# Shaping a minibinder for a type III secretion effector

Our target is a type III secretion system effector protein from Pseudomonadota, or possibly one domain of it. The site we are looking at combines an exposed strand, its flanking loops and a neighbouring helical surface.

Here is the target: MLCLEHEITDRPEPSDFRANKRIAKQFARGEVSSEPAGCSAIVNWNPKTSIKLSRNGSPKRLHKDPKESFAVLAHELIHARHVMAGTSKAWSGDRYNETSEAGQEELRAVGLGAYAHAYTGEPTENSIRAEQGLQARSKYKPRNA

And here is our starting minibinder, 87 residues long: DDEELSFRLAPASGPGEPLKLKAKGPDIPVIDWAGIAALRRVFADLNITKKPILRISANPDDVEEYEIDVRRDADGDWTVTLRRIRR

A model of the two together, with the target as the first chain:
């Protein structure tokens, strides 16, 4: 069984992001285990950064709100949950293309549409935002991404 | 253990109900109650053999790593444990 560490990063540095994507592609090709106990995960989190949401819940840009930074942490932890459970779909496609597998993984992590916690029973960024009194996120993709 | 921080949480009484902290561990400078509740919410029902690692990188020259364990006690409470791996 091939089981690689999957590193999940929510930082604005492109080189670390590309390394994480390479491991995700190996997972999608079956080069790592999809069994529930098969993959470990490392979550990189910068608590000094967050996402600013517009009034309608759409992400606009990076921000430095500590309350929102815990929502960013939750988002990345949910990706780690999916990797460790063997159910992640972040292995191919552009995360900003909602019809791709990577885009679907992001919609699932946010808890949008059919992936809302009310339908799946799984933790999502939006269910954790609601518990913490934060505004619900309405889209994954920022307007200028 | 000196390198292990534990936080005890009562079970939520229903869906959407807030988690209640029963026993507070020492503060971790960059993780507070919201971070502990998120760890519990995300990992509580996974049957996994390896624990996730949380790397906290507020300063790129000073990265802290924690092995995360989330377990349900015999009493029905939850314990979130952060075990430091790097300084």
């Amino acid at each position: 069984m091939l089981c690689l560490e999957h590193e999940i990063t929510d930082r604005p540095e492109p080189s670390d992001f590309r390394a994480n994507k390479r491991i995700a592609k190996q997972f999608a090709r079956g080069e790592v285990s999809s069994e529930p106990a098969g993959c470990s995960a490392i979550v990189n989190w910068n608590p000094k950064t967050s996402i600013k949401l517009s009034r309608n819940g759409s992400p606009k840009r990076l921000h430095k709100d500590p309350k929102e930074s815990f929502a960013v942490l939750a988002h990345e932890l949910i990706h780690a949950r999916h990797v460790m459970a063997g159910t992640s779909k972040a292995w191919s496609g552009d995360r900003y293309n909602e019809t791709s597998e990577a885009g679907q993984e992001e919609l699932r992590a946010v808890g949008l549409g059919a992936y809302a916690h009310a339908y799946t029973g799984e933790p999502t960024e939006n269910s954790i935002r609601a518990e913490q009194g934060l505004q619900a996120r309405s889209k994954y993709k920022p307007r200028n991404a | 253990d000196d390198e292990e921080l534990s936080f005890r949480l009562a079970p939520a009484s229903g869906p959407g109900e807030p988690l209640k902290l029963k026993a507070k561990g020492p503060d971790i400078p960059v993780i507070d109650w919201a971070g502990i509740a998120a760890l519990r919410r995300v990992f509580a029902d996974l049957n996994i053999t390896k624990k996730p690692i949380l790397r906290i990188s507020a300063n790129p020259d000073d990265v802290e790593e924690y092995e995360i364990d989330v377990r349900r006690d015999a009493d029905g409470d939850w314990t979130v444990t952060l075990r430091r791996i790097r300084r």

Every structure and binding effect here is computed, and nothing has been measured. A script makes each candidate by changing the best design so far, which we call the parent.

## The binder's third strand and first helix

We begin with I31V+A34L+I56E. Binder I31 grazes target W45 and F70, A34 rests on target F70 with a backbone hydrogen bond to Q132, and I56 lies against target W45 and P47. The modelled interface deteriorates sharply, leaving no reliable placement for the binder. A charge against tryptophan and proline is a plausible cost, though we cannot separate the three changes.

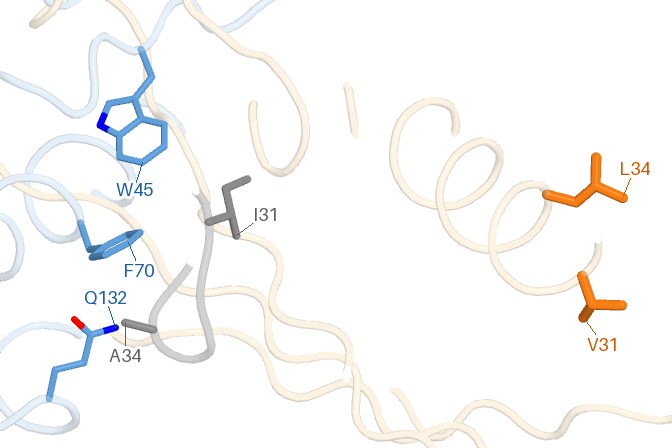
A34L and I31V are overlaid on the parent's pose near target W45, F70 and Q132, with old side chains gray, new ones orange and target residues blue. These views use one predicted model apiece and draw its polar contacts as dashes; the text goes by what most predictions agree on, which may be fewer bonds.

Next comes R55F+I56M+S57V. Binder R55 pairs its backbone with target V43 and W45, touches I42 and hydrogen-bonds to N44. Binder I56 covers target W45 and P47, while S57 extends the pairing at target W45. Again the deterioration is large, and the model cannot settle on a pose. Replacing three neighbours at once may disturb the way the strands meet.

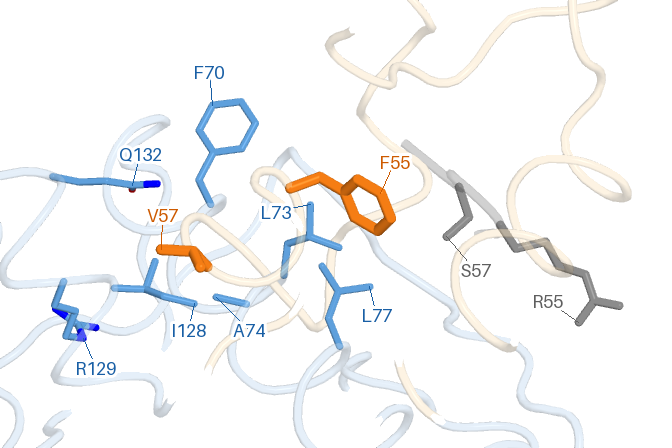
R55F and S57V are overlaid on the parent's pose, with target F70, L77 and I128 among the residues drawn.

Now consider I31T+L54Y. Binder I31 only brushes target W45 and F70, and L54 sits on target V43. This pair makes the modelled interface much worse, with no trustworthy complex. Tyrosine may be too bulky here, or threonine may weaken the nonpolar packing nearby.

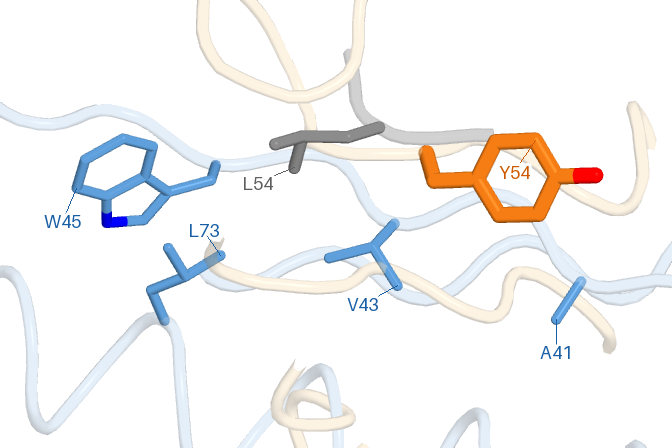
L54Y is overlaid on the parent's pose beside target A41, V43, W45 and L73.

In A34L+V42F+P52Y, three side chains grow. Binder A34 contacts target F70 and Q132, V42 nestles among target L77, I78 and R81, and P52 meets target M84. The modelled interface deteriorates severely, and the pose becomes uncertain. Crowding is a reasonable guess, particularly where phenylalanine replaces the compact valine.

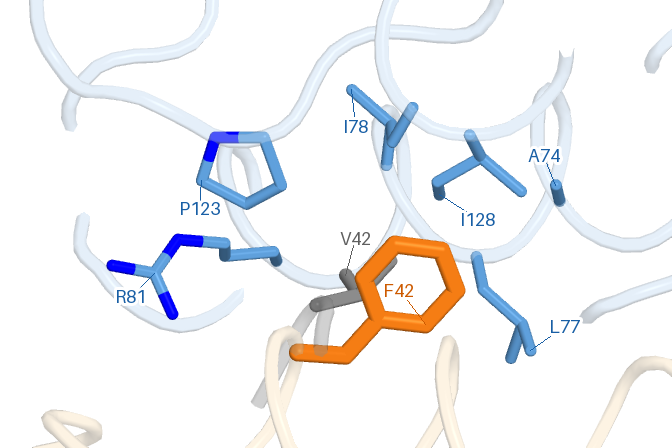
V42F is shown with target L77, I78, R81 and I128.

## Around target E131 and the ends of the paired strand

Take A38S+R41M+K50L. Binder A38 lightly touches target A74 and L77, R41 leans on target I128 and forms a salt bridge with E131, and K50 contacts target S40. The modelled interface deteriorates, although a pose survives. Binder S38 reaches target I128, L50 meets target C39 and M84, and M41 keeps arginine's packing without its charge. Binder R40 now bridges to target E131, while binder A34 loses target F70. Perhaps the substitute bridge cannot make up for these losses.

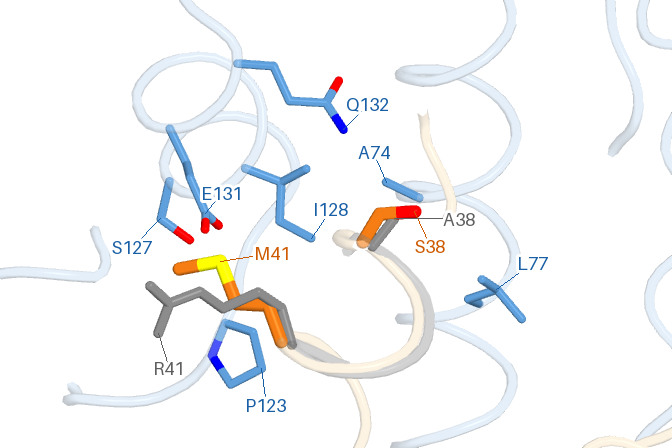
R41M and A38S are shown with target A74, L77, I128 and E131.

What about E17K+R55D+S57M? Binder E17 just reaches target E131, and R55 and S57 pair with the target strand, R55 also lying over target I42 and N44. We see a steep deterioration and no dependable pose. Short, negative aspartate may be a poor replacement for arginine's long side chain.

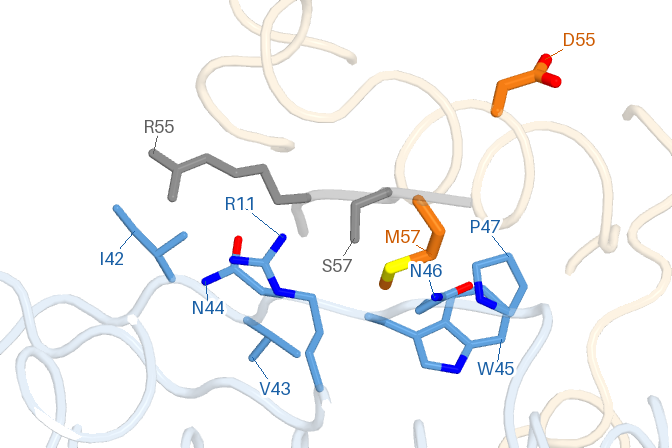
R55D and S57M are overlaid on the parent's pose along target I42 through P47.

We turn to F43E+K51I+I53V. Binder F43 presses on target L77 and R81, K51 skims target M84, and I53 pairs with target A41 and V43 while touching I42. The modelled interface deteriorates greatly, with no clear docking. One suspect is the charge placed against target L77 where an aromatic ring used to be.

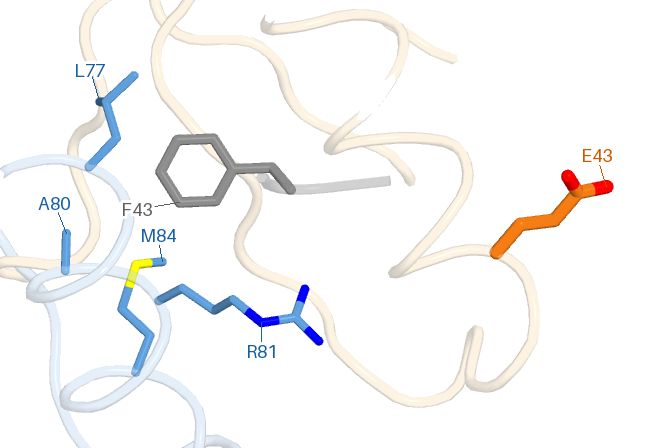
F43E is overlaid on the parent's pose near target L77, A80, R81 and M84.

Then we have L19P+S57M. Binder L19 hardly touches target E131, and S57 holds target W45 through its backbone. Here the modelled interface improves, so this candidate becomes the parent. Binder M57 keeps that backbone bond and adds packing on target N44 and W45, while P19 makes no lasting contact. Binder W33 gains target Q132, and A58 trades packing for a backbone hydrogen bond at target K48. Methionine's reach is a likely contributor, though proline may matter too. The earlier setback involving S57M therefore probably comes from its companions.

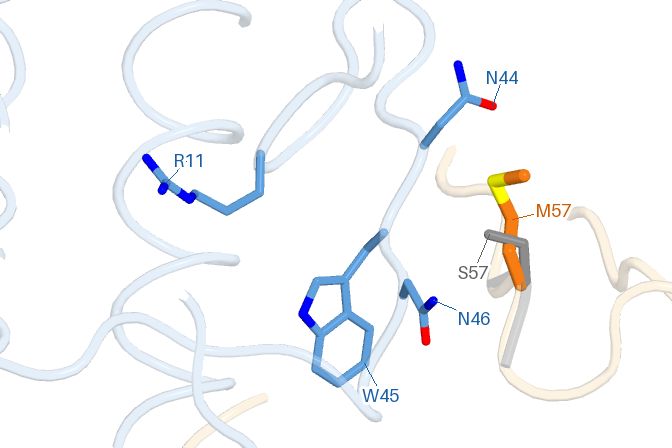
S57M is shown with target R11, N44, W45 and N46.

## The target's helical face

Our next candidate is G35A+L46F+P52L. Binder G35 brushes target F70 and L73, L46 rests on target R81, and P52 on target M84. The result is an improved modelled interface, and all three changes carry forward. Binder F46 now spans target R81, M84 and A85, while A35 and L52 keep their predecessors' contacts. Binder F43 and K50 gain target M84 as I48 loses it, and K51 gains a backbone bond to target S40. Binder D32 loses target F70, and A34 its bond to target Q132. The broader ring plausibly covers the helix better, but no candidate tests it alone.

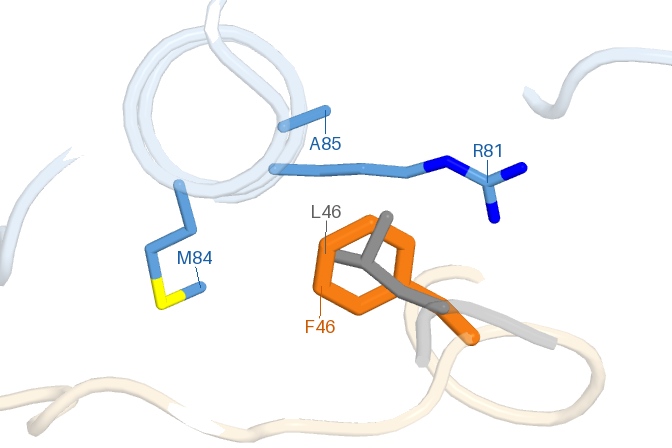
L46F is shown with target R81, M84 and A85.

From this parent comes A23P+L39I+K51L. Binder A23, in the second strand, has no regular target partner, L39 touches target L77, and K51 makes backbone bonds to target S40 and A41. The modelled interface deteriorates badly, and no convincing pose remains. Proline could disrupt the binder's own sheet, and branched isoleucine could fit the helix less well.

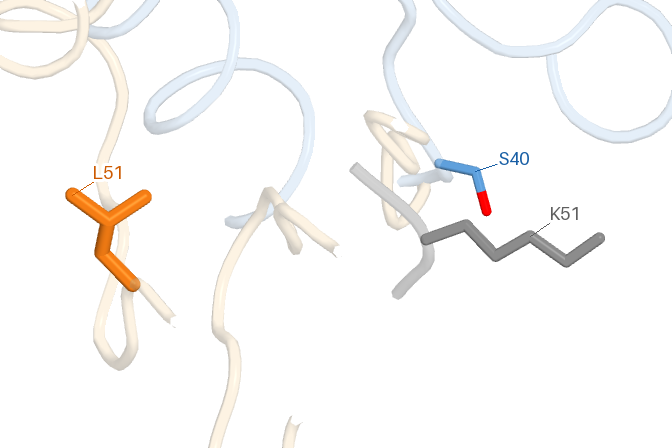
K51L is overlaid on the parent's pose beside target S40.

A35W+A38V+R41E lies wholly within the binder's first helix. There A35 grazes target F70 and L73, A38 grazes target F70, A74 and I128, and R41 meets target I128 and bridges to E131. A large deterioration follows, with the binder's position unresolved. Glutamate would be expected to repel target E131, and the two larger side chains may push the helices apart.

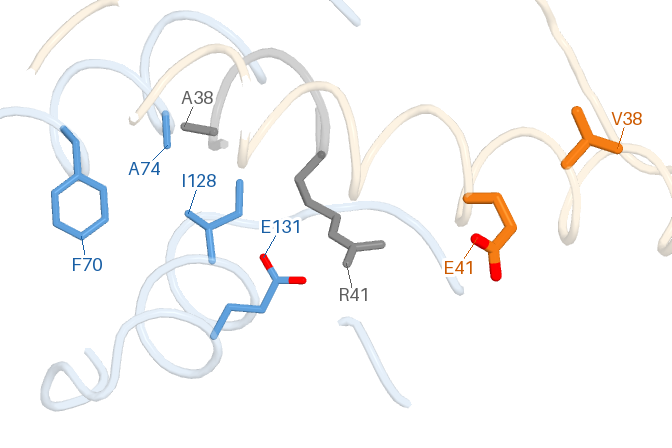
R41E and A38V are overlaid on the parent's pose near target F70, A74, I128 and E131.

## The central strand and helix, with their loops

Now look at I31L+I53V+R86P. Binder I31 skims target W45, I53 pairs with target A41 and V43 and touches I42, and R86 has no stable contact. The modelled interface improves, giving us a new parent with all three changes. The new residues contact just what the old ones did. Elsewhere, binder V30, I48 and L52 gain target W45, M84 and A41 respectively, while binder F43 and K50 lose target M84 and L54 loses target W45. These shifts don't clearly explain the gain. They come with I53V, however, so that change seems an unlikely cause of the earlier setback that included it.

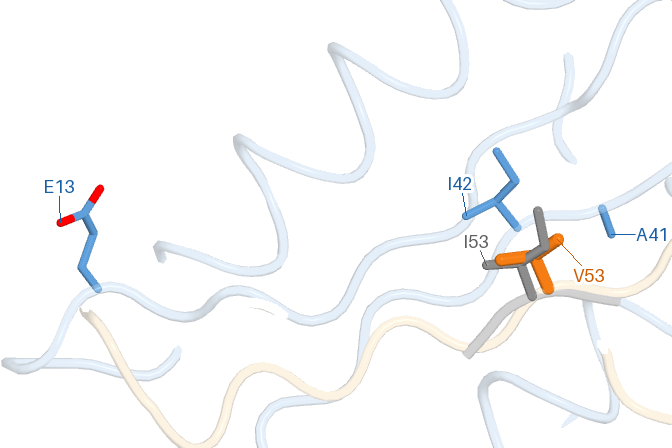
I53V is shown with target E13, A41 and I42.

With V42T+A44G+I48M, we return to binder V42, which sits among target L77, I78 and R81. Binder A44 has no consistent partner, and I48 touches target M84. The modelled interface is essentially unchanged, so the parent stays. Binder T42 keeps valine's contacts, including the backbone bond to target R81. Binder M48 largely releases target M84, but F43 and K50 pick it up, perhaps compensating.

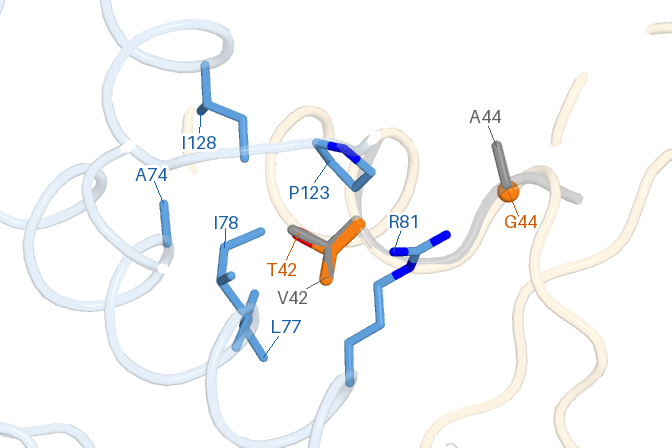
V42T and A44G are shown with target L77, I78 and R81.

Next is A35L+F43P+P60A. Binder A35 lightly contacts target W45, F70 and L73, F43 lies on target L77 and R81, and P60 brushes target K48. The modelled interface deteriorates sharply, and the binder shifts. Its L35 and A38 now lie on target L77, while P43 and A60 hold no steady contact. Binder V30, L39 and R41 lose their packing on target P47, L77 and I128 respectively. Proline removes the aromatic ring and probably distorts the helix, and leucine's bulk may add to the shift.

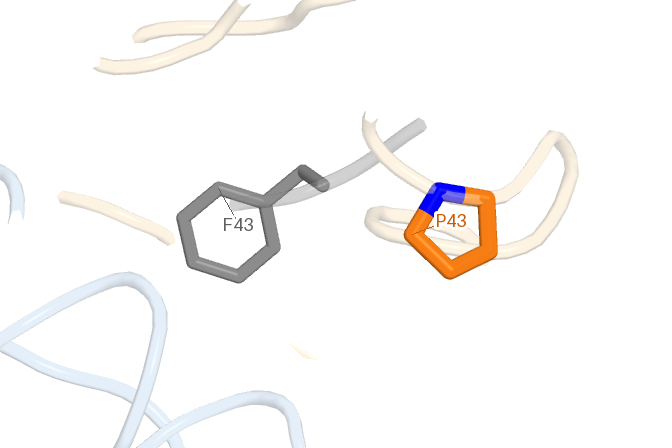
F43P is shown with the old binder overlaid on the new pose and no target residue near enough to draw.

Consider L39R+R55P+A58G. Binder L39 sits on target L77, and A58 contacts target P47 and K48. Binder R55 pairs with the target strand and, in this parent, also forms a salt bridge with target E7. We get a much poorer modelled interface and no credible pose. Proline lacks the amide hydrogen needed for that pairing, and arginine puts charge on a nonpolar patch, so either could be responsible.

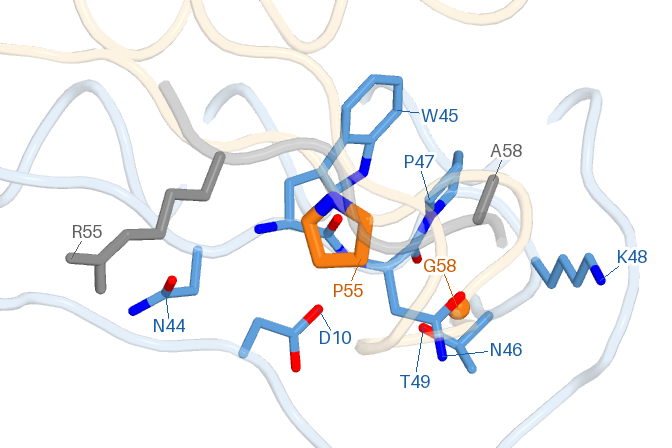
R55P and A58G are overlaid on the parent's pose near target N44, W45, P47 and K48.

In D32T+V42T, binder D32 starts without a steady contact, and V42 starts against target L77, I78 and R81. The modelled interface holds about level, and we keep the parent. Binder T32 finds no partner, while T42 again preserves valine's contacts, suggesting that similar size and branching suffice here.

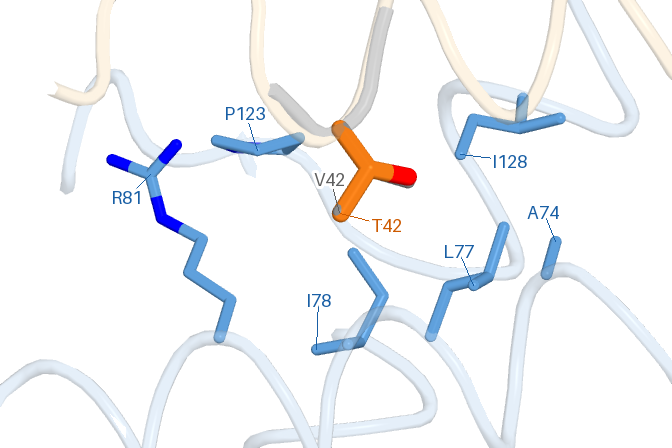
V42T is shown with target L77, I78, R81 and I128.

## The whole interface

The best design is the one reached with I31L+I53V+R86P, which also inherits L19P+S57M and G35A+L46F+P52L. Its modelled interface is confidently predicted and greatly improved over the start.

Here is its sequence: DDEELSFRLAPASGPGEPPKLKAKGPDIPVLDWAAIAALRRVFADFNITKKLVLRIMANPDDVEEYEIDVRRDADGDWTVTLRRIPR

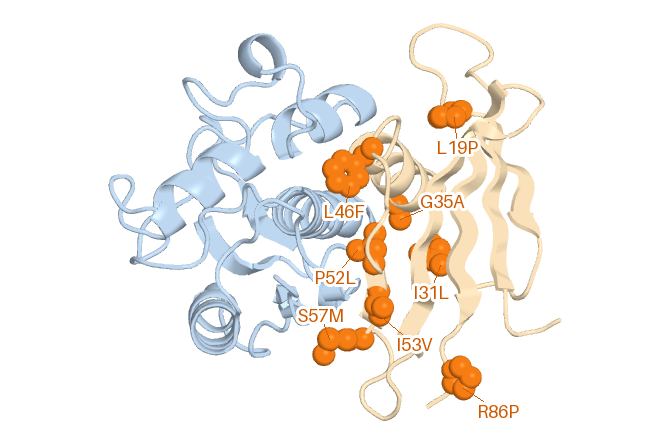
The whole final complex shows the target in pale blue and the binder in pale orange, with side chains that differ from the start as orange spheres.

So what does this target want? First, the predictions favor a binder strand whose backbone, at positions 51, 53, 55 and 57, pairs with target A41, V43 and W45. They favor nonpolar side chains along it, with binder L52, V53, L54, I56 and M57 covering the target from A41 to P47, and a long, positive R55 reaching target E7.

Second, they favor hydrophobic cover for the target's helical face: leucine at binder position 39 and phenylalanines at 43 and 46, spread over target L77, R81, M84 and A85. Binder position 42 suits a compact, branched valine or threonine, positions 34, 35 and 38 stay small, and R41 supplies a positive partner for target E131.

They appear to disfavor proline at binder positions 43 and 55, charges at 39, 43 and 56, acidic replacements for R41 and R55, and extra bulk where the helices approach closely. Since every candidate combines changes, each of these preferences remains an inference.